Variants of a minibinder against a DUF1150 domain-containing protein

The target is a DUF1150 domain-containing protein from Rhodobacterales, or possibly one domain of it.

Target sequence: MTQEEVTTTEQKIVYIREVAVDDLPEEVQEQAEGLKTLYAIGGEDGEQLALARDRELAFIVARQNGMEPHSVH

Starting binder sequence: SILEEHGVSEYPFRQRLKKMIRRGASPGELRAKRQFLKNLLRTVLPDYSEAELDRLARRDFRILFRQALREVRRERAAQ

The predicted pose of the binder on its target:
Amino acid sequence: MTQEEVTTTEQKIVYIREVAVDDLPEEVQEQAEGLKTLYAIGGEDGEQLALARDRELAFIVARQNGMEPHSVH
Amino acid sequence: SILEEHGVSEYPFRQRLKKMIRRGASPGELRAKRQFLKNLLRTVLPDYSEAELDRLARRDFRILFRQALREVRRERAAQ
């Protein structure tokens, strides 16, 4: 075993993607206050961990949780 | 809510809690989820102390957990 394996297991990779507000439940649409796009923080298993109003906030949220965020389309 | 006022929806968090309740998540898994909530609060409340954030996270987690549990029980009773 190498020390690289230990180092690489310290962070969870998450993906930041745009989500159309129209595709979200009405409860969330009301909170969006007219925005057409929100930003989802998703795990590799597809779990939606959080929704944020802008991309920068989504990245900050991920990093504050010790995660490694990557943008995806 | 505090998160929603600052642009972070609580909806995914509540849906994850429902899944955790259905599967019988361990106390450790629940504590980790509460820590995640505290980290969300820290992000939007940078001027709050760790003690204040912990208190808010415990309060809001309890509220969200009760909501999630009620939803799960309602859904099971309707089956």
């Amino acid at each position: 075993m190498t020390q690289e394996e230990v180092t690489t297991t310290e962070q969870k990779i998450v993906y930041i993607r745009e989500v159309a507000v129209d595709d979200l439940p009405e409860e969330v649409q009301e909170q969006a206050e007219g925005l057409k796009t929100l930003y989802a923080i998703g795990g590799e298993d597809g779990e939606q961990l959080a929704l944020a109003r802008d991309r920068e906030l989504a990245f900050i949220v991920a990093r504050q949780n010790g995660m490694e965020p990557h943008s995806v389309h | 809510s505090i998160l929603e006022e600052h642009g972070v929806s609580e909806y995914p968090f509540r849906q994850r809690l429902k899944k955790m309740i259905r599967r019988g998540a361990s106390p450790g898994e629940l504590r980790a989820k509460r820590q995640f909530l505290k980290n969300l609060l820290r992000t939007v409340l940078p001027d709050y102390s760790e003690a204040e954030l912990d208190r808010l996270a415990r309060r809001d987690f309890r509220i969200l957990f009760r909501q999630a549990l009620r939803e799960v029980r309602r859904e099971r009773a309707a089956q």

Nothing here is measured; every structure and every outcome is a computed prediction.

1. Does F36Y+T43F in the starting binder favour binding or disfavour it? It is predicted to disfavour it strongly. Both positions lie on the binder's third helix, where F36 rests against target L49, N65 and M67, and T43 against target I60 and V61. The variant cannot be placed reliably on the target. Extra bulk may crowd this face, though neither change can be blamed alone. The starting design remains the baseline.

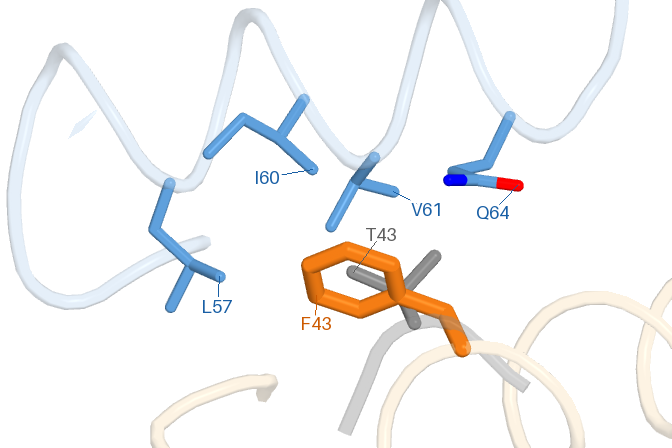
T43F is shown with target L57, I60, V61 and Q64, with the old side chain gray, the new one orange and the target's residues blue. Throughout, dashed lines are the polar contacts of just the one model drawn; the text counts only contacts that most of the models share.

2. Does predicted binding rise after L40I? No, it stays about flat. Leucine and isoleucine both meet target V61 from the binder's third helix. They are equal in size and similarly hydrophobic, so moving the branch point seems to matter little. The baseline keeps L40.

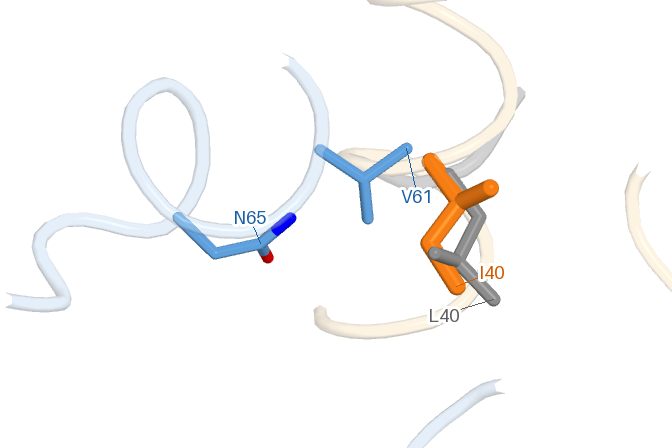
L40I appears beside target V61 and N65.

3. What consequence does P12S have for binding? Predicted binding becomes weaker. P12, in the binder's second helix, lies against target Q48 and the strand residues A50 and L51. Serine adds a hydrogen bond to Q48 but lets go of L51, which suggests that nonpolar coverage of the strand is worth more than the new polar link. Proline stays.

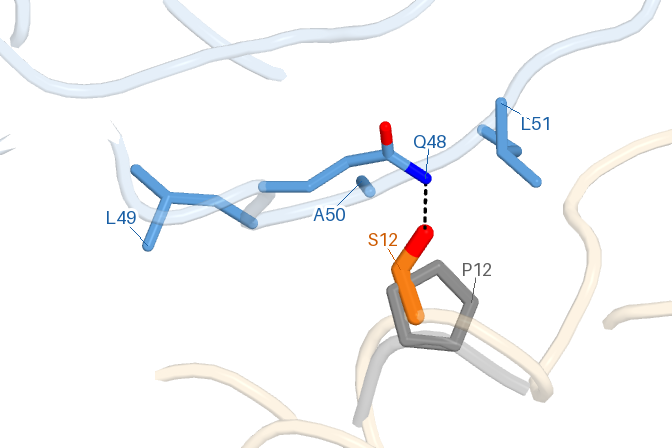
P12S is drawn with target Q48, L49, A50 and L51.

4. Does R16A favour binding or disfavour it? Neither, it seems from the prediction. R16 on the binder's second helix leans on target E47 and forms a salt bridge with it, whereas alanine hardly reaches it. The charge pair apparently adds little, as is common where water competes for both partners. The change is not kept.

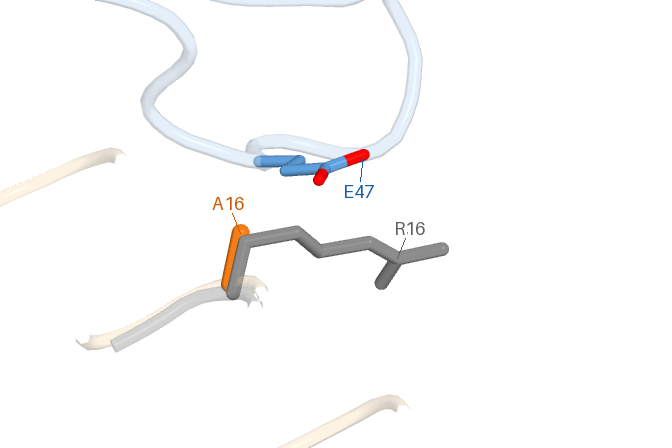
R16A is seen near target E47.

5. Does predicted binding rise after S9M+P12W? No, it falls sharply. Binder loop residue S9 hydrogen-bonds to target Q31 and pairs its backbone with that of target L51. Methionine keeps the pairing and touches target Q31, L38 and L51, but loses the bond to Q31. Tryptophan meets the same residues as proline did. The lost bond or the added bulk could be responsible, and both changes are dropped.

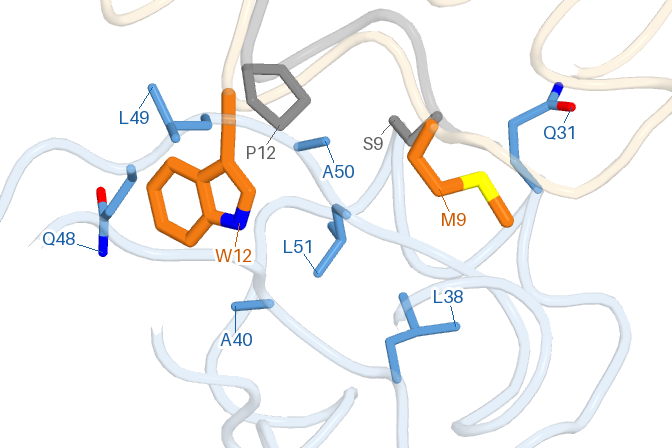
S9M+P12W is shown among target Q31, L38, A40, Q48, L49, A50 and L51.

6. What does R14P do to binding? Modelled binding becomes much weaker. R14 in the binder's second helix forms a salt bridge with target E27, and with proline there no dependable complex emerges. Besides removing the charge, proline lacks the backbone hydrogen that helices rely on, so it may distort this segment. R14 is retained.

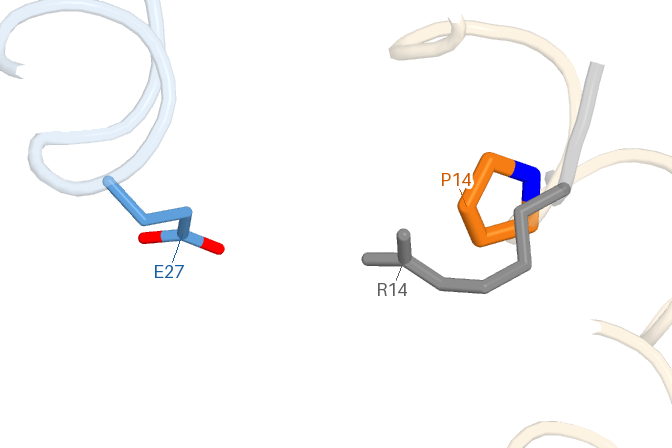
R14P appears with target E27.

7. Does H6I+F36Q help binding or hinder it? It is predicted to hinder it greatly. H6 on the binder's first helix only grazes target L57, while binder F36 covers target L49, N65 and M67. The variant's position on the target is uncertain. Trading an aromatic ring for a polar amide is a plausible cause, but H6I may contribute too. The baseline stands.

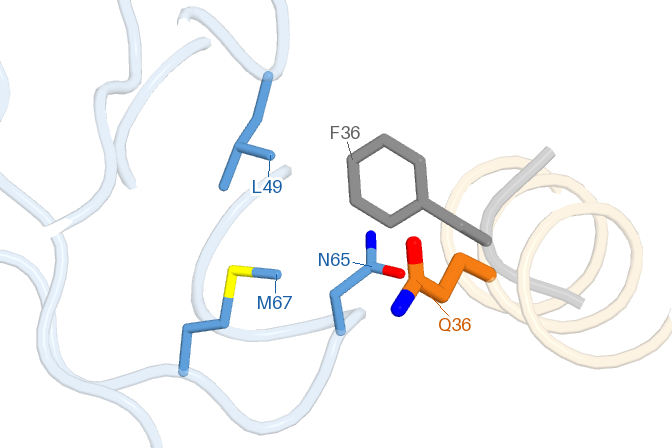
F36Q is shown with target L49, N65 and M67, with the variant laid onto the earlier design's pose.

8. Does computed binding rise after Y11L? No, it falls steeply. Y11 on the binder's second helix spans target P25 and V28, whereas leucine reaches only V28. Aromatic rings stack well against proline, so hydrophobicity without that broad, flat surface seems insufficient. Tyrosine stays.

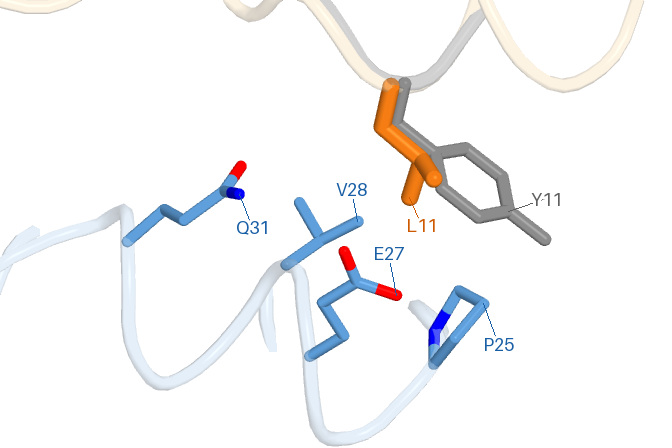
Y11L is drawn beside target P25, E27, V28 and Q31.

9. What consequence does T43A+I63R have for binding? Predicted binding becomes stronger. Alanine keeps threonine's contacts with target I60 and V61 and adds target Q64, which binder R42 now meets as well. Position 63, on the binder's fourth helix, has no lasting target contact before or after. A small, helix-friendly alanine may let the two helices settle closer, but an indirect effect of I63R cannot be excluded. Both changes enter the baseline.

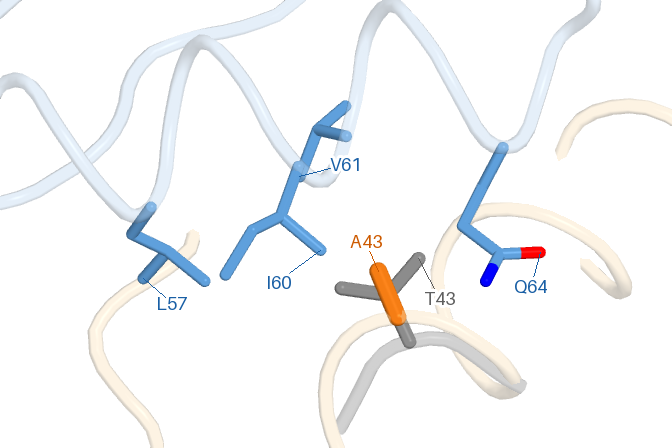
T43A is shown with target L57, I60, V61 and Q64.

10. Does V44F favour binding or disfavour it? It disfavours it heavily in the prediction. V44 on the binder's third helix just brushes target L57, and phenylalanine presses on both L57 and V61. Meanwhile binder N39 loses its hydrogen bond to target N65, binder R42 leaves target Q64, and binder A43 leaves target V61. The ring appears to wedge the helices apart, and it is not adopted.

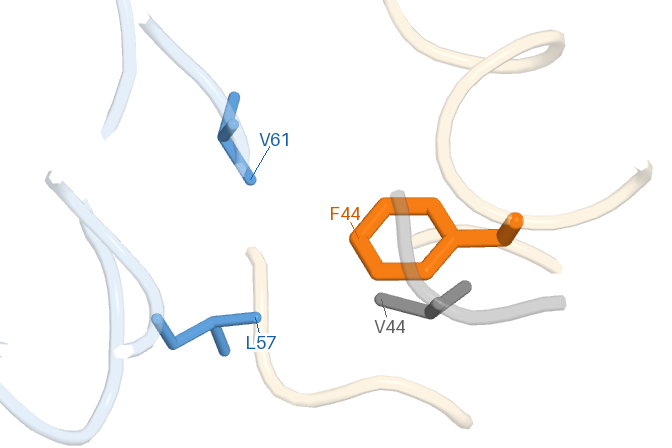
V44F appears next to target L57 and V61.

11. Does predicted binding rise after L40M? Yes, it rises. In the current baseline, binder L40 only skims target A50, V61 and N65, whereas methionine sits properly against V61. Its longer, flexible chain probably finds a fit that branched leucine and isoleucine do not, although isoleucine was tried on an earlier baseline. L40M is carried forward.

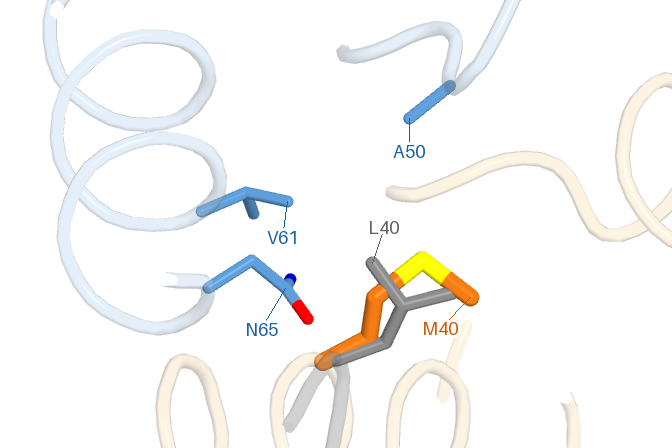
L40M is seen with target A50, V61 and N65.

12. How does Y11S affect binding? Binding is expected to become far weaker. Binder Y11 now lies across target P25, E27 and V28, while serine makes only faint contact with E27 and V28. A hydroxyl on a short side chain seems no substitute for the ring. The baseline keeps Y11.

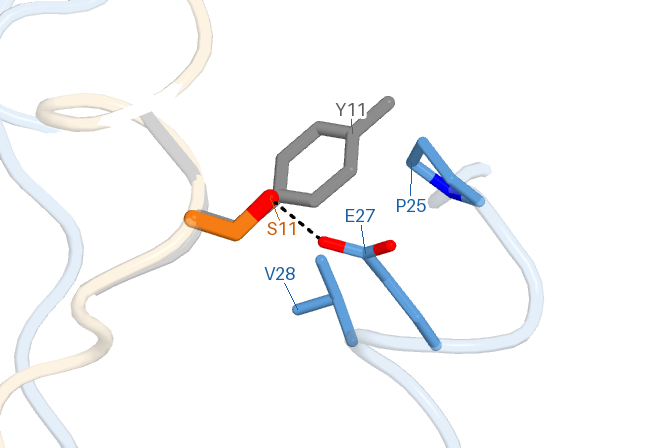
Y11S is drawn with target P25, E27 and V28.

13. Does Y11E help binding or hinder it? It is predicted to hinder it severely. Glutamate holds on to target V28 but gives up tyrosine's contacts with target P25 and E27. Repulsion from E27 may add to the cost, yet uncharged leucine and serine also fare badly, so the missing ring is the likelier common cause. The variant is set aside.

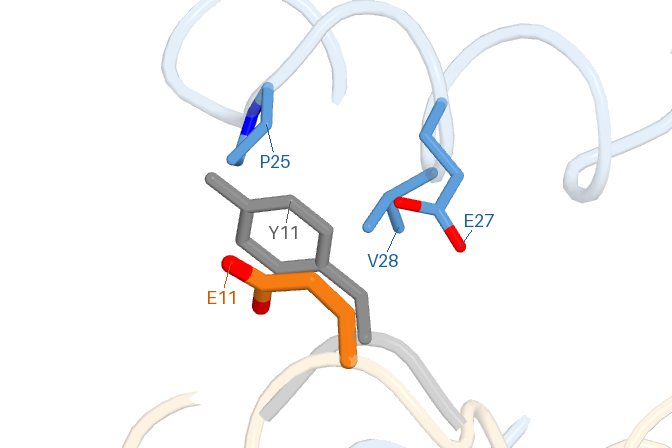
Y11E is shown beside target P25, E27 and V28.

14. Does modelled binding rise after M20A? Yes, it rises. Neither methionine nor alanine keeps hold of the target from this site on the binder's second helix. Elsewhere, binder R16 gains contact with target L49, and binder N39 gains a hydrogen bond to the backbone of target Q64. The effect looks indirect, perhaps a shift in how the binder's helices sit. M20A joins the baseline.

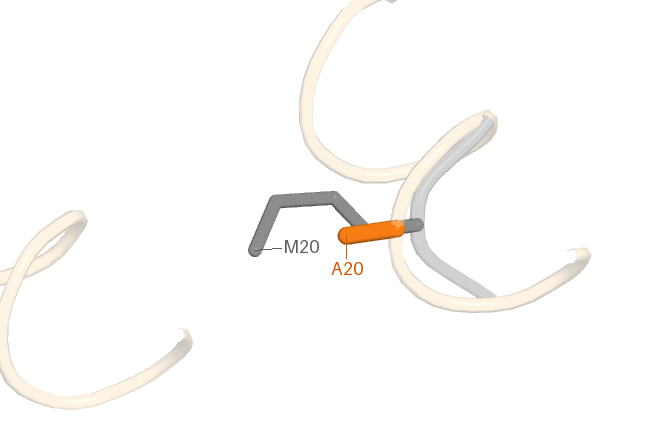
M20A is shown with no target residue close enough to be drawn.

15. What consequence does P12S+R14Y have for binding? Predicted binding becomes weaker. Serine again exchanges contact with target L51 for a hydrogen bond to target Q48. Binder Y14 offers no steady contact in place of the salt bridge to target E27, and binder Y11 loses touch with E27 too. Since P12S alone is unfavourable in variant 3, the share due to R14Y is unclear. Neither is kept.

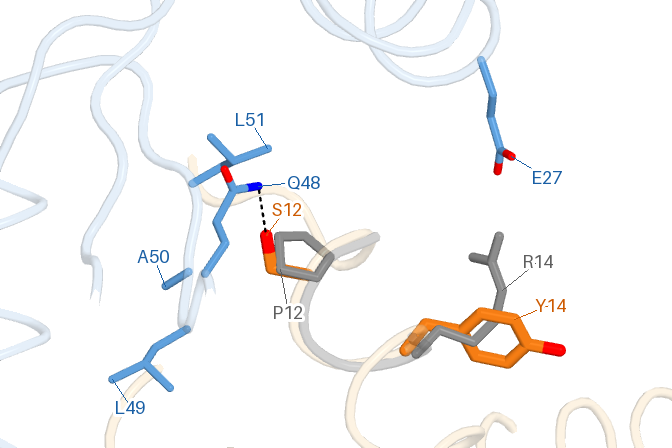
P12S+R14Y appears with target E27, Q48, L49, A50 and L51.

16. Does E4A+P12I favour binding or disfavour it? Neither, it seems, as predicted binding is about the same. On the binder's first helix, alanine gives up E4's contact and hydrogen bond with target Q31. Isoleucine keeps proline's partners, target Q48, A50 and L51, and adds L49. Binder Y11 and R16 lose target E27 and E47, respectively. Gains and losses may cancel, or each may be small, and the baseline is unchanged.

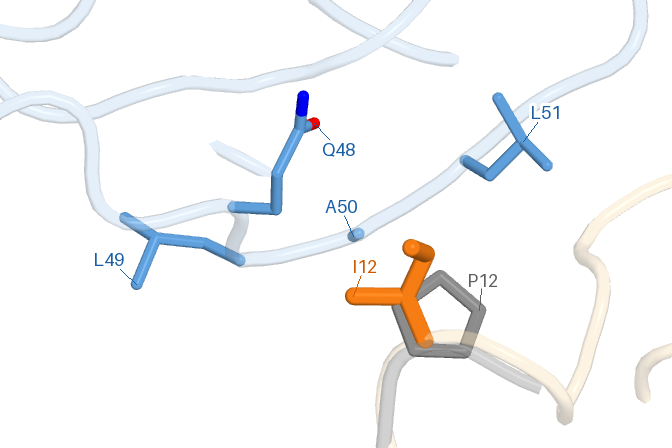
P12I is drawn with target Q48, L49, A50 and L51.

The best design overall is variant 14, which carries M20A+L40M+T43A+I63R. It is predicted to bind far better than the starting design, and its interface is modelled with confidence.

Final binder sequence: SILEEHGVSEYPFRQRLKKAIRRGASPGELRAKRQFLKNMLRAVLPDYSEAELDRLARRDFRRLFRQALREVRRERAAQ

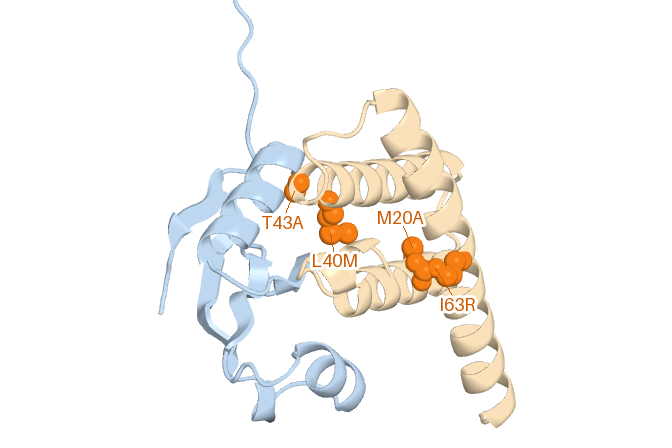
The whole final complex shows the target in pale blue and the binder in pale orange, with the side chains that differ from the start as orange spheres.

What does this target want from a binder? Around the binder's second helix, the predictions favour tyrosine at 11, covering target P25 and V28, and a modest nonpolar residue at 12, proline or possibly isoleucine, against target A50 and L51. Just ahead of these, binder G7 and S9 pair their backbones with target R53 and L51, and S9 also hydrogen-bonds to target Q31. The salt bridge from binder R16 looks dispensable, while the value of the one from R14 is unresolved.

On the binder's third helix, the predictions favour methionine at 40 against target V61 and small side chains at 43 and 44, with F36 retained beside target N65 and M67 and with N39 bonding to target Q64 and N65. The evidence for positions 36 and 43 comes only from paired changes. Away from the interface, alanine at binder position 20 is preferred to methionine.

The predictions argue against removing the ring at 11, or placing serine at 12, proline at 14 or phenylalanine at 44. Bulky residues at 9, 12 and 43 are also suspect, though each appears only alongside another change.